# Mutating a nanobody against a STAS/SEC14 domain protein

The starting design is a nanobody (VHH) that meets its target, a STAS/SEC14 domain-containing protein from Bacteroidota, with all three CDR loops and part of its framework. The structures here, like every reported gain, loss or tie, are computed rather than measured.

Target: MDRYKILWKNEHIGRLTKIIPDMSYLEGTWEPNSTDLAQKFTDLISNFDTKSVMLNPIKGIRAILEDQNSYQTHISVISLGVNNELLVKKIIEESAIEWLLKNVPEE

Starting nanobody: QVQLQESGGGLVQAGGSLRLSCAVSGIIFIGFDFYWYRQAPGKQRELVAIIDTFGGKNYADSAKGRFTISRDNTKNTVYLQMDNLKPEDTAVYYCNAKRFRLSYWGQGTQVTVSS

Modelled complex:
Amino acid sequence: MDRYKILWKNEHIGRLTKIIPDMSYLEGTWEPNSTDLAQKFTDLISNFDTKSVMLNPIKGIRAILEDQNSYQTHISVISLGVNNELLVKKIIEESAIEWLLKNVPEE
Amino acid sequence: QVQLQESGGGLVQAGGSLRLSCAVSGIIFIGFDFYWYRQAPGKQRELVAIIDTFGGKNYADSAKGRFTISRDNTKNTVYLQMDNLKPEDTAVYYCNAKRFRLSYWGQGTQVTVSS
């Protein structure tokens, strides 16, 4: 089962589990750590104008997504839904192309 | 009503250049990533280039160094500049606009490169 760590301000603030990918986007269950920084992060997303951030992902919180092999990808955190569903968007860089090639849309 | 209209394809000699355009309407353009795909007869559709909302760009190995993707947010248009074209670049080229759970395709434009 795929699990990701979220890093913000150089600290592991929580995990993203039950992943549902959609091209450069990932959605998953947000499991914050019990630290003050993790709570601050969660509060920031909870107060987003989600419609505005969805329409322009550059307005999201910049963070790092870390996989089980410690590979890191820059992301923009877009929204936190009512069922604790976190939506993040991978920022395109050379390393992201391999993931996108594996997930080419079917007709 | 969402529309993506590709143009700029045609017949060109090997070593030549073409610029493809994808004119987009019916969406909030700045919120979408844009992809160019191509499909040659008898082959699977393949990714050629991507430009994201952040201006990040990447290319398939077959396109690196020859193709350049760009976007003009004031004209709601995406471009693919194709230089030093080769016969293996012959394909229908498709523009694709993607946001979370939304994906829109153009009709495609034919590029034919003669040797």
């Amino acid at each position: 089962m795929d699990r990701y760590k979220i890093l913000w301000k150089n600290e592991h603030i929580g995990r993203l589990t039950k992943i549902i990918p959609d091209m450069s986007y990932l959605e998953g269950t947000w499991e914050p750590n019990s630290t003050d920084l993790a709570q601050k992060f969660t509060d920031l997303i909870s107060n987003f104008d989600t419609k505005s951030v969805m329409l322009n992902p550059i307005k999201g919180i910049r963070a790092i997504l870390e996989d089980q092999n410690s590979y890191q990808t820059h992301i923009s955190v877009i929204s936190l839904g009512v069922n604790n569903e976190l939506l993040v968007k991978k920022i395109i860089e050379e390393s992201a192309i391999e993931w996108l090639l594996k997930n080419v849309p079917e007709e | 009503q969402v529309q993506l209209q590709e143009s700029g394809g045609g017949l060109v000699q090997a070593g030549g250049s073409l610029r493809l355009s994808c004119a987009v309407s019916g969406i909030i353009f700045i919120g979408f990533d844009f992809y160019w795909y191509r499909q040659a007869p008898g082959k699977q559709r393949e990714l050629v280039a991507i430009i994201d909302t952040f201006g990040g760009k990447n290319y398939a190995d077959s396109a690196k160094g020859r193709f350049t993707i760009s976007r003009d947010n004031t004209k709601n248009t995406v471009y693919l500049q194709m230089d030093n074209l080769k016969p293996e670049d012959t394909a229908v080229y498709y523009c694709n606009a993607k946001r979370f759970r939304l994906s829109y395709w153009g009709q495609g434009t034919q590029v034919t490169v003669s040797s």

Numbering runs sequentially along each chain, without an antibody scheme. CDR1 touches the target's M23, S24, L55 and K89. CDR2 lies against a largely hydrophobic stretch including P57, I58, I91 and I92, while CDR3 meets Y25 and the acidic D22 and E27. The framework rests on the target's C-terminal end.

## K98Q

The binder's K98, in CDR3, forms a salt bridge with the target's D22 and packs against M23. With glutamine there, the binder is predicted to bind more readily, and this variant becomes the current lead.

Q98 keeps the M23 contact but gives up the salt bridge. Contacts shift elsewhere too, with the binder's T53 reaching the target's K89, but none clearly explains the gain.

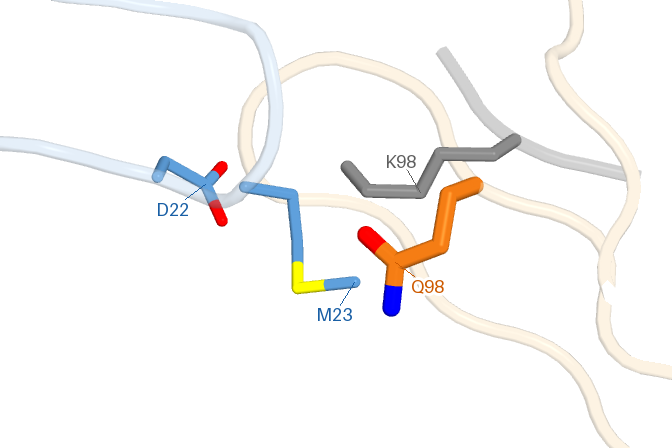
K98Q beside the target's D22 and M23, with the old side chain gray, the new one orange and target residues blue. Each close-up shows one of several predicted models, with close polar atoms joined by dashes; the text goes by what most predictions agree on, which may be fewer bonds.

## I30K and F100T

I30 in CDR1 only grazes the target's L55 and N56, while F100 in CDR3 packs against D22, Y25, M54 and L87. With both mutations in place, predicted binding is far worse than the current lead's.

K30 rests on N56. T100 hydrogen-bonds to D22 and still touches Y25, but loses M54 and L87. That lost hydrophobic packing is a plausible cause, though the two mutations cannot be separated.

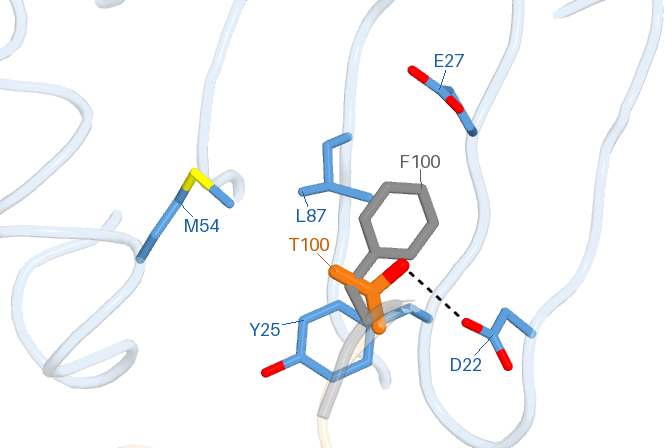
F100T with the target's D22, Y25, E27, M54 and L87.

## D52V

D52 in CDR2 packs against the target's I92 and hydrogen-bonds to its backbone. Modelled binding with valine worsens sharply.

No reliable complex emerges, so there are no new contacts to read. Valine's side chain cannot hydrogen-bond, which suggests that this spot needs a polar partner despite the neighboring isoleucine.

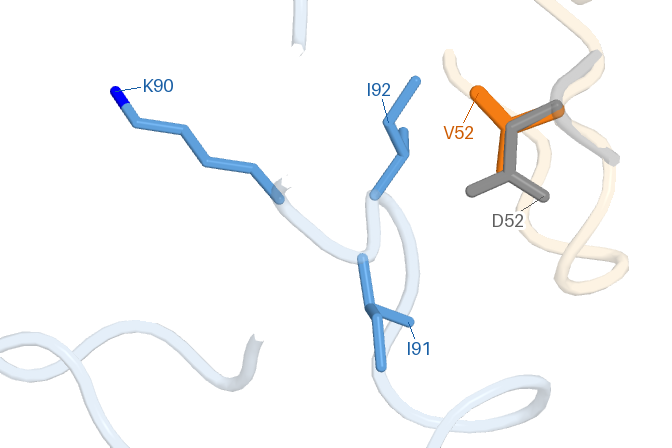
D52V laid onto the earlier design's pose, near the target's K90, I91 and I92.

## T53P

T53 in CDR2 touches the target's P57 and K89. Given a proline here, the binder is expected to bind more readily, and the variant takes over as the current lead.

P53 packs against I58 and K89, and the binder's Y35 picks up the target's L100. Proline's compact ring restricts the backbone, so it may hold CDR2 in a shape that suits this surface.

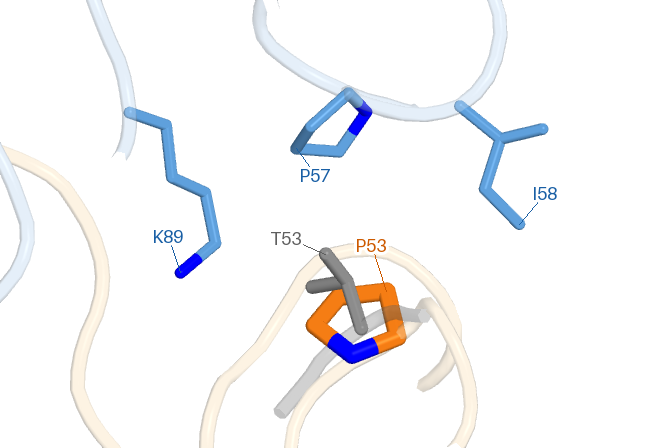
T53P with the target's P57, I58 and K89, the old binder laid onto the new pose.

## N58E and Q98R

N58 in CDR2 hydrogen-bonds to the backbone of the target's E93 and touches I97, while Q98 touches M23. With the pair in place, the target is predicted to be engaged better, so both join P53 in the current lead.

E58 lies along I92, E93, E94 and I97 and hydrogen-bonds to the E94 backbone. R98 restores the D22 salt bridge, keeps M23 and reaches P105. Both longer side chains cover more of the target, and either could account for the gain.

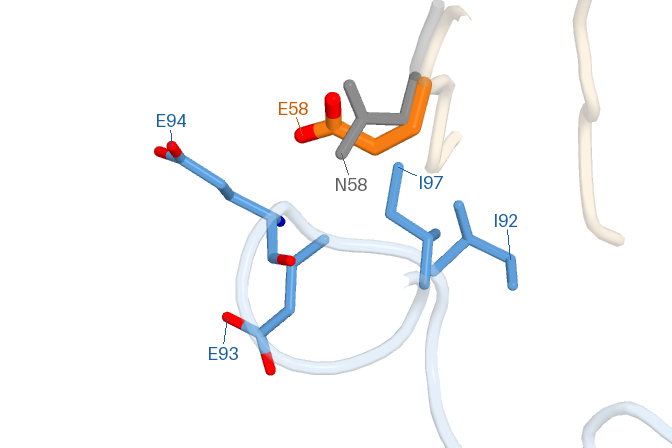
N58E with the target's I92, E93, E94 and I97.

## D52N

The binder's D52 still holds the target's I92 through packing and a backbone hydrogen bond. Computed binding with asparagine falls steeply.

N52 bonds to the backbone of I91 instead, and the framework's Y37 and L47 lose contacts with the target's C-terminal end. Asparagine is nearly the same shape as aspartate, so the charge or the exact hydrogen-bond geometry seems to matter.

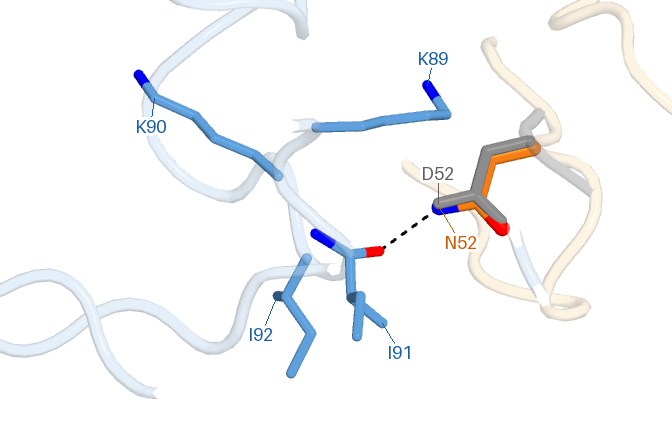
D52N with the target's K89, K90, I91 and I92.

## G31M and R98W

G31 in CDR1 brushes the target's Y25, L55, N56 and P57, while R98 pairs with D22 and touches M23 and P105. Carrying both mutations, the binder is predicted to bind far less readily.

The model finds no dependable placement. Both mutations add bulk and may crowd the interface, and tryptophan also forfeits the salt bridge, but neither can be singled out.

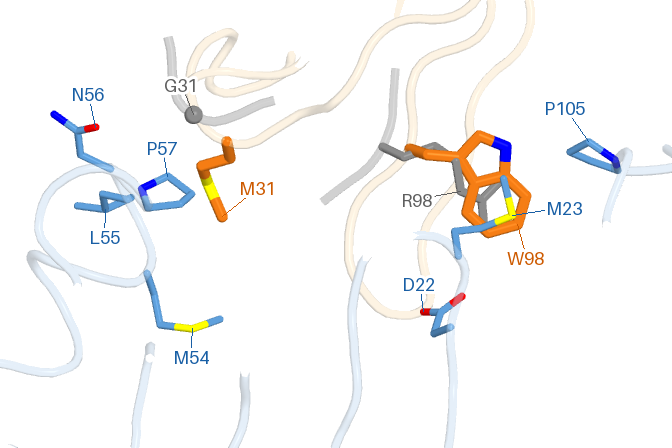
R98W and G31M with the target's D22, M23, M54, L55, N56, P57 and P105.

## R98N

Here R98, which spans the target's D22, M23 and P105, changes alone. With asparagine in place, modelled engagement is worse than the current lead's.

N98 retains only M23. Since glutamine outperformed lysine earlier, positive charge is unlikely to be the whole story. Arginine's advantage may lie in reaching P105 while also pairing with D22.

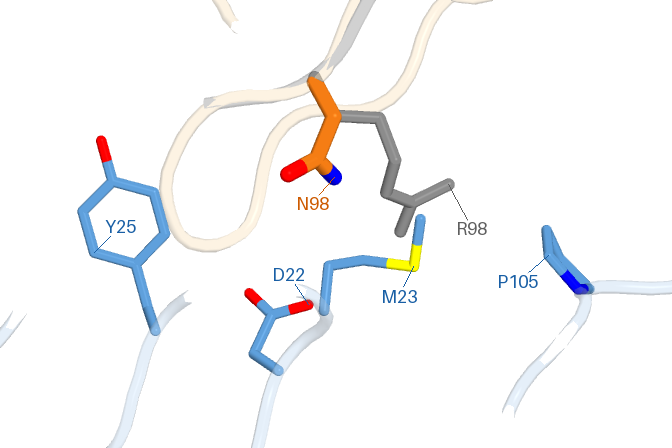
R98N with the target's D22, M23, Y25 and P105.

## P53Y

In the current lead, P53 sits against the target's I58. Predicted binding with tyrosine worsens greatly.

The variant yields no trustworthy pose. A large aromatic ring may not fit where threonine and proline did, and any loop stiffening from proline would be lost.

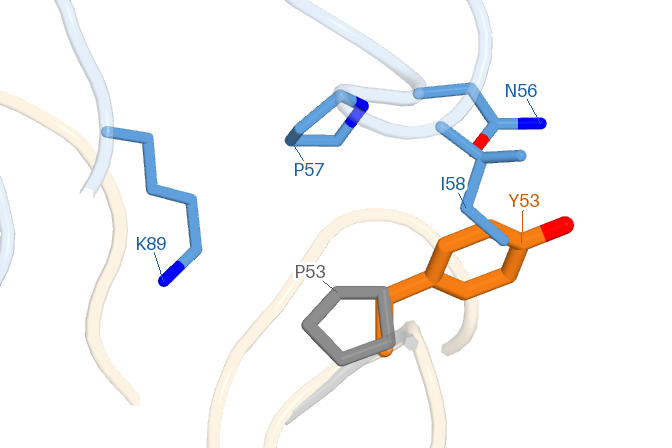
P53Y laid onto the earlier design's pose, near the target's N56, P57, I58 and K89.

## D52F

This mutation replaces the binder's D52, the partner of the target's I92 backbone, with an aromatic ring. The binder is now expected to bind much less readily.

As with valine, no convincing complex appears. Extra hydrophobic surface apparently cannot substitute for aspartate's hydrogen bond, and the ring may also be too large.

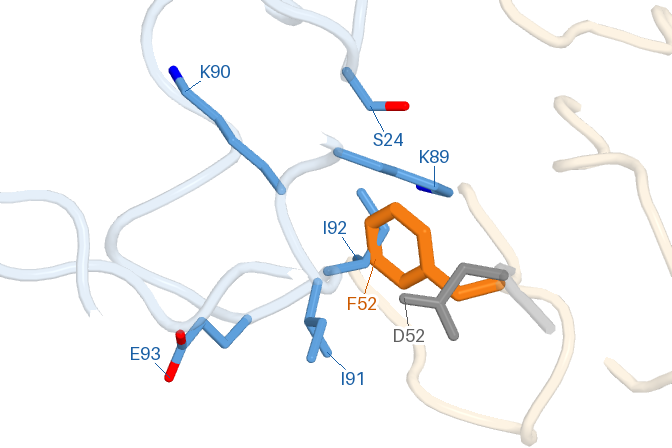
D52F laid onto the earlier design's pose, near the target's S24 and K89 through E93.

## Y35E and F100Y

Y35 in CDR1 packs against the target's M23 and L100, and the binder's F100 against D22, Y25, M54 and L87. With these mutations in place, predicted binding is weaker than the current lead's.

Y100 keeps phenylalanine's contacts and adds a hydrogen bond to E27. E35 hardly reaches M23, and framework contacts with the target's V104 and P105 disappear. Putting a charge beside hydrophobic residues looks the likelier problem, but neither mutation is tested alone.

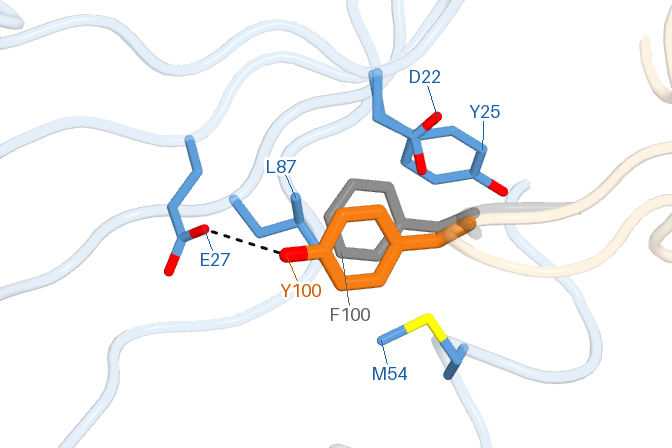
F100Y with the target's D22, Y25, E27, M54 and L87.

## R101K

R101 in CDR3 forms a salt bridge with the target's E27, and its backbone hydrogen-bonds to D22. Computed binding with lysine holds about steady, and the current lead keeps arginine.

K101 preserves the backbone bond but loses the salt bridge, suggesting that this pairing with E27 contributes little.

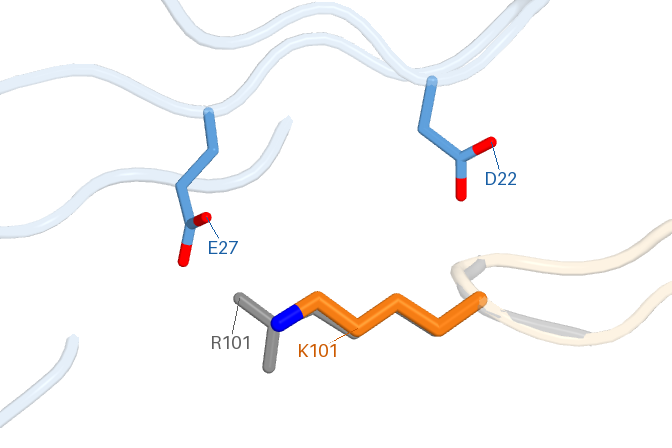
R101K with the target's D22 and E27.

## G56S and R101L

G56 in CDR2 lightly touches the target's I92, while the binder's R101 contacts D22 and E27. So mutated, the binder is predicted to bind far less readily.

L101 on the binder keeps the backbone bond to D22. S56 presses against I92, while P53 loses the target's I58 and F54 loses R62. Lysine also dropped the E27 bridge without a clear cost, so a disturbed CDR2 or the loss of positive charge in CDR3 may be responsible.

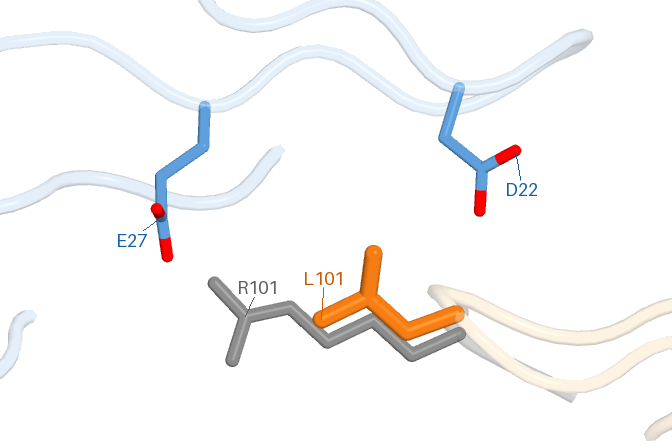
R101L with the target's D22 and E27.

## I50L

I50 in CDR2 packs against the target's I92 and L100. With leucine in place, the target is expected to be engaged less well than by the current lead.

L50 keeps I92 but loses L100, and framework contacts with the target's L100 and V104 go too. The two side chains are isomers, so the position of the branch probably decides the fit.

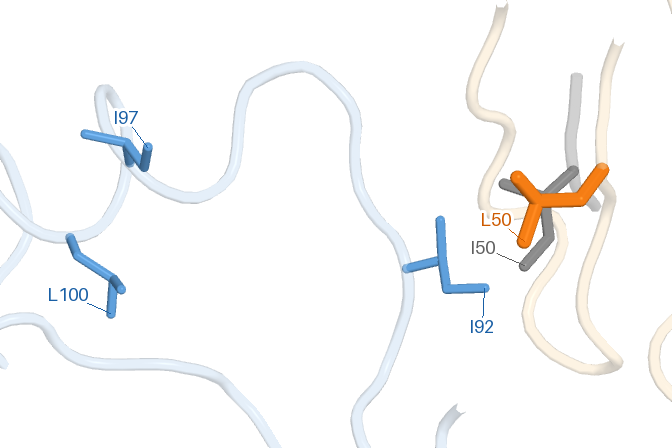
I50L with the target's I92, I97 and L100.

## F100R

The binder's F100, lying against the target's D22, Y25, M54 and L87, now changes alone. Modelled binding with arginine worsens substantially.

R100 still touches Y25, M54 and L87 and gains a salt bridge with E27, but loses D22, while the binder's R98 slips off P105. A flexible, charged chain seems a poor replacement for a flat ring on this partly hydrophobic patch.

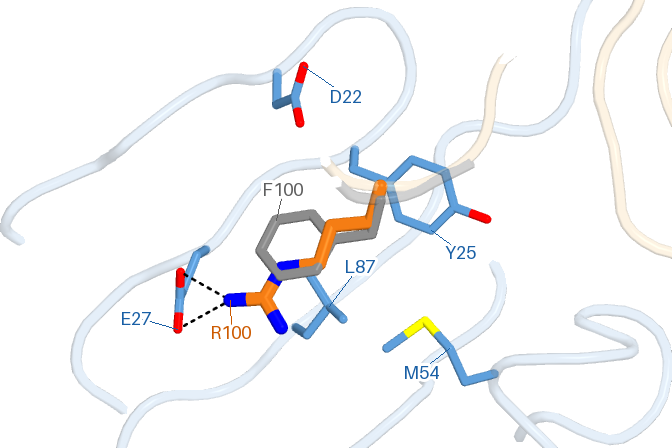
F100R with the target's D22, Y25, E27, M54 and L87.

## F54N

F54 in CDR2 nestles among the target's P57, I58, R62, S76, K89 and I91. With asparagine there, the binder is predicted to bind much less readily.

No credible pose is found. A small polar side chain probably leaves this pocket underfilled, removing an anchor.

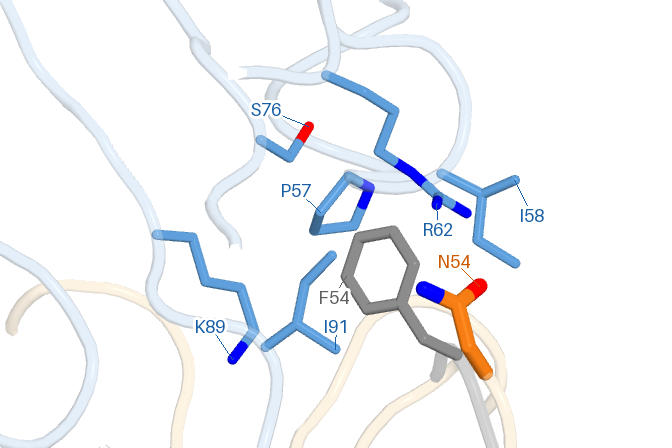
F54N laid onto the earlier design's pose, among the target's P57, I58, R62, S76, K89 and I91.

## The best design

The best design comes from the N58E and Q98R variant and differs from the start by T53P, N58E and K98R. It is predicted to bind far better than the start, with a confidently modelled interface.

Final nanobody: QVQLQESGGGLVQAGGSLRLSCAVSGIIFIGFDFYWYRQAPGKQRELVAIIDPFGGKEYADSAKGRFTISRDNTKNTVYLQMDNLKPEDTAVYYCNARRFRLSYWGQGTQVTVSS

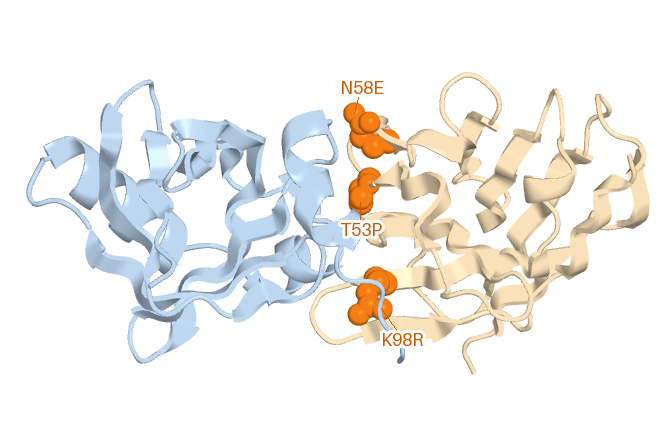
The final complex, with the target pale blue, the binder pale orange and side chains that differ from the start as orange spheres.

## What this target wants

The predictions favor a closely fitted CDR2: aspartate at binder position 52 to meet the target's I92 backbone, a compact proline at 53, and phenylalanine at 54 to fill the pocket around the target's I58 and I91. Isoleucine at binder position 50 spans the target's I92 and L100. Glutamate at 58 belongs to the best combination, though its own contribution is unknown.

In CDR3, they favor arginine at 98, reaching the target's D22, M23 and P105, and an aromatic ring at 100 against Y25, M54 and L87. Binder position 101 accepts arginine or lysine. Several weaker variants also lose framework contacts with the target's C-terminal end, so these look worth preserving.

The predictions argue against replacing the binder's D52, even with asparagine, and against a bulky ring at 53, a small polar residue at 54 or arginine at 100. Changes to its G31, Y35 and G56 deserve caution, though each fared poorly only alongside another mutation. On this surface, a new salt bridge appears not to repay a poorer fit.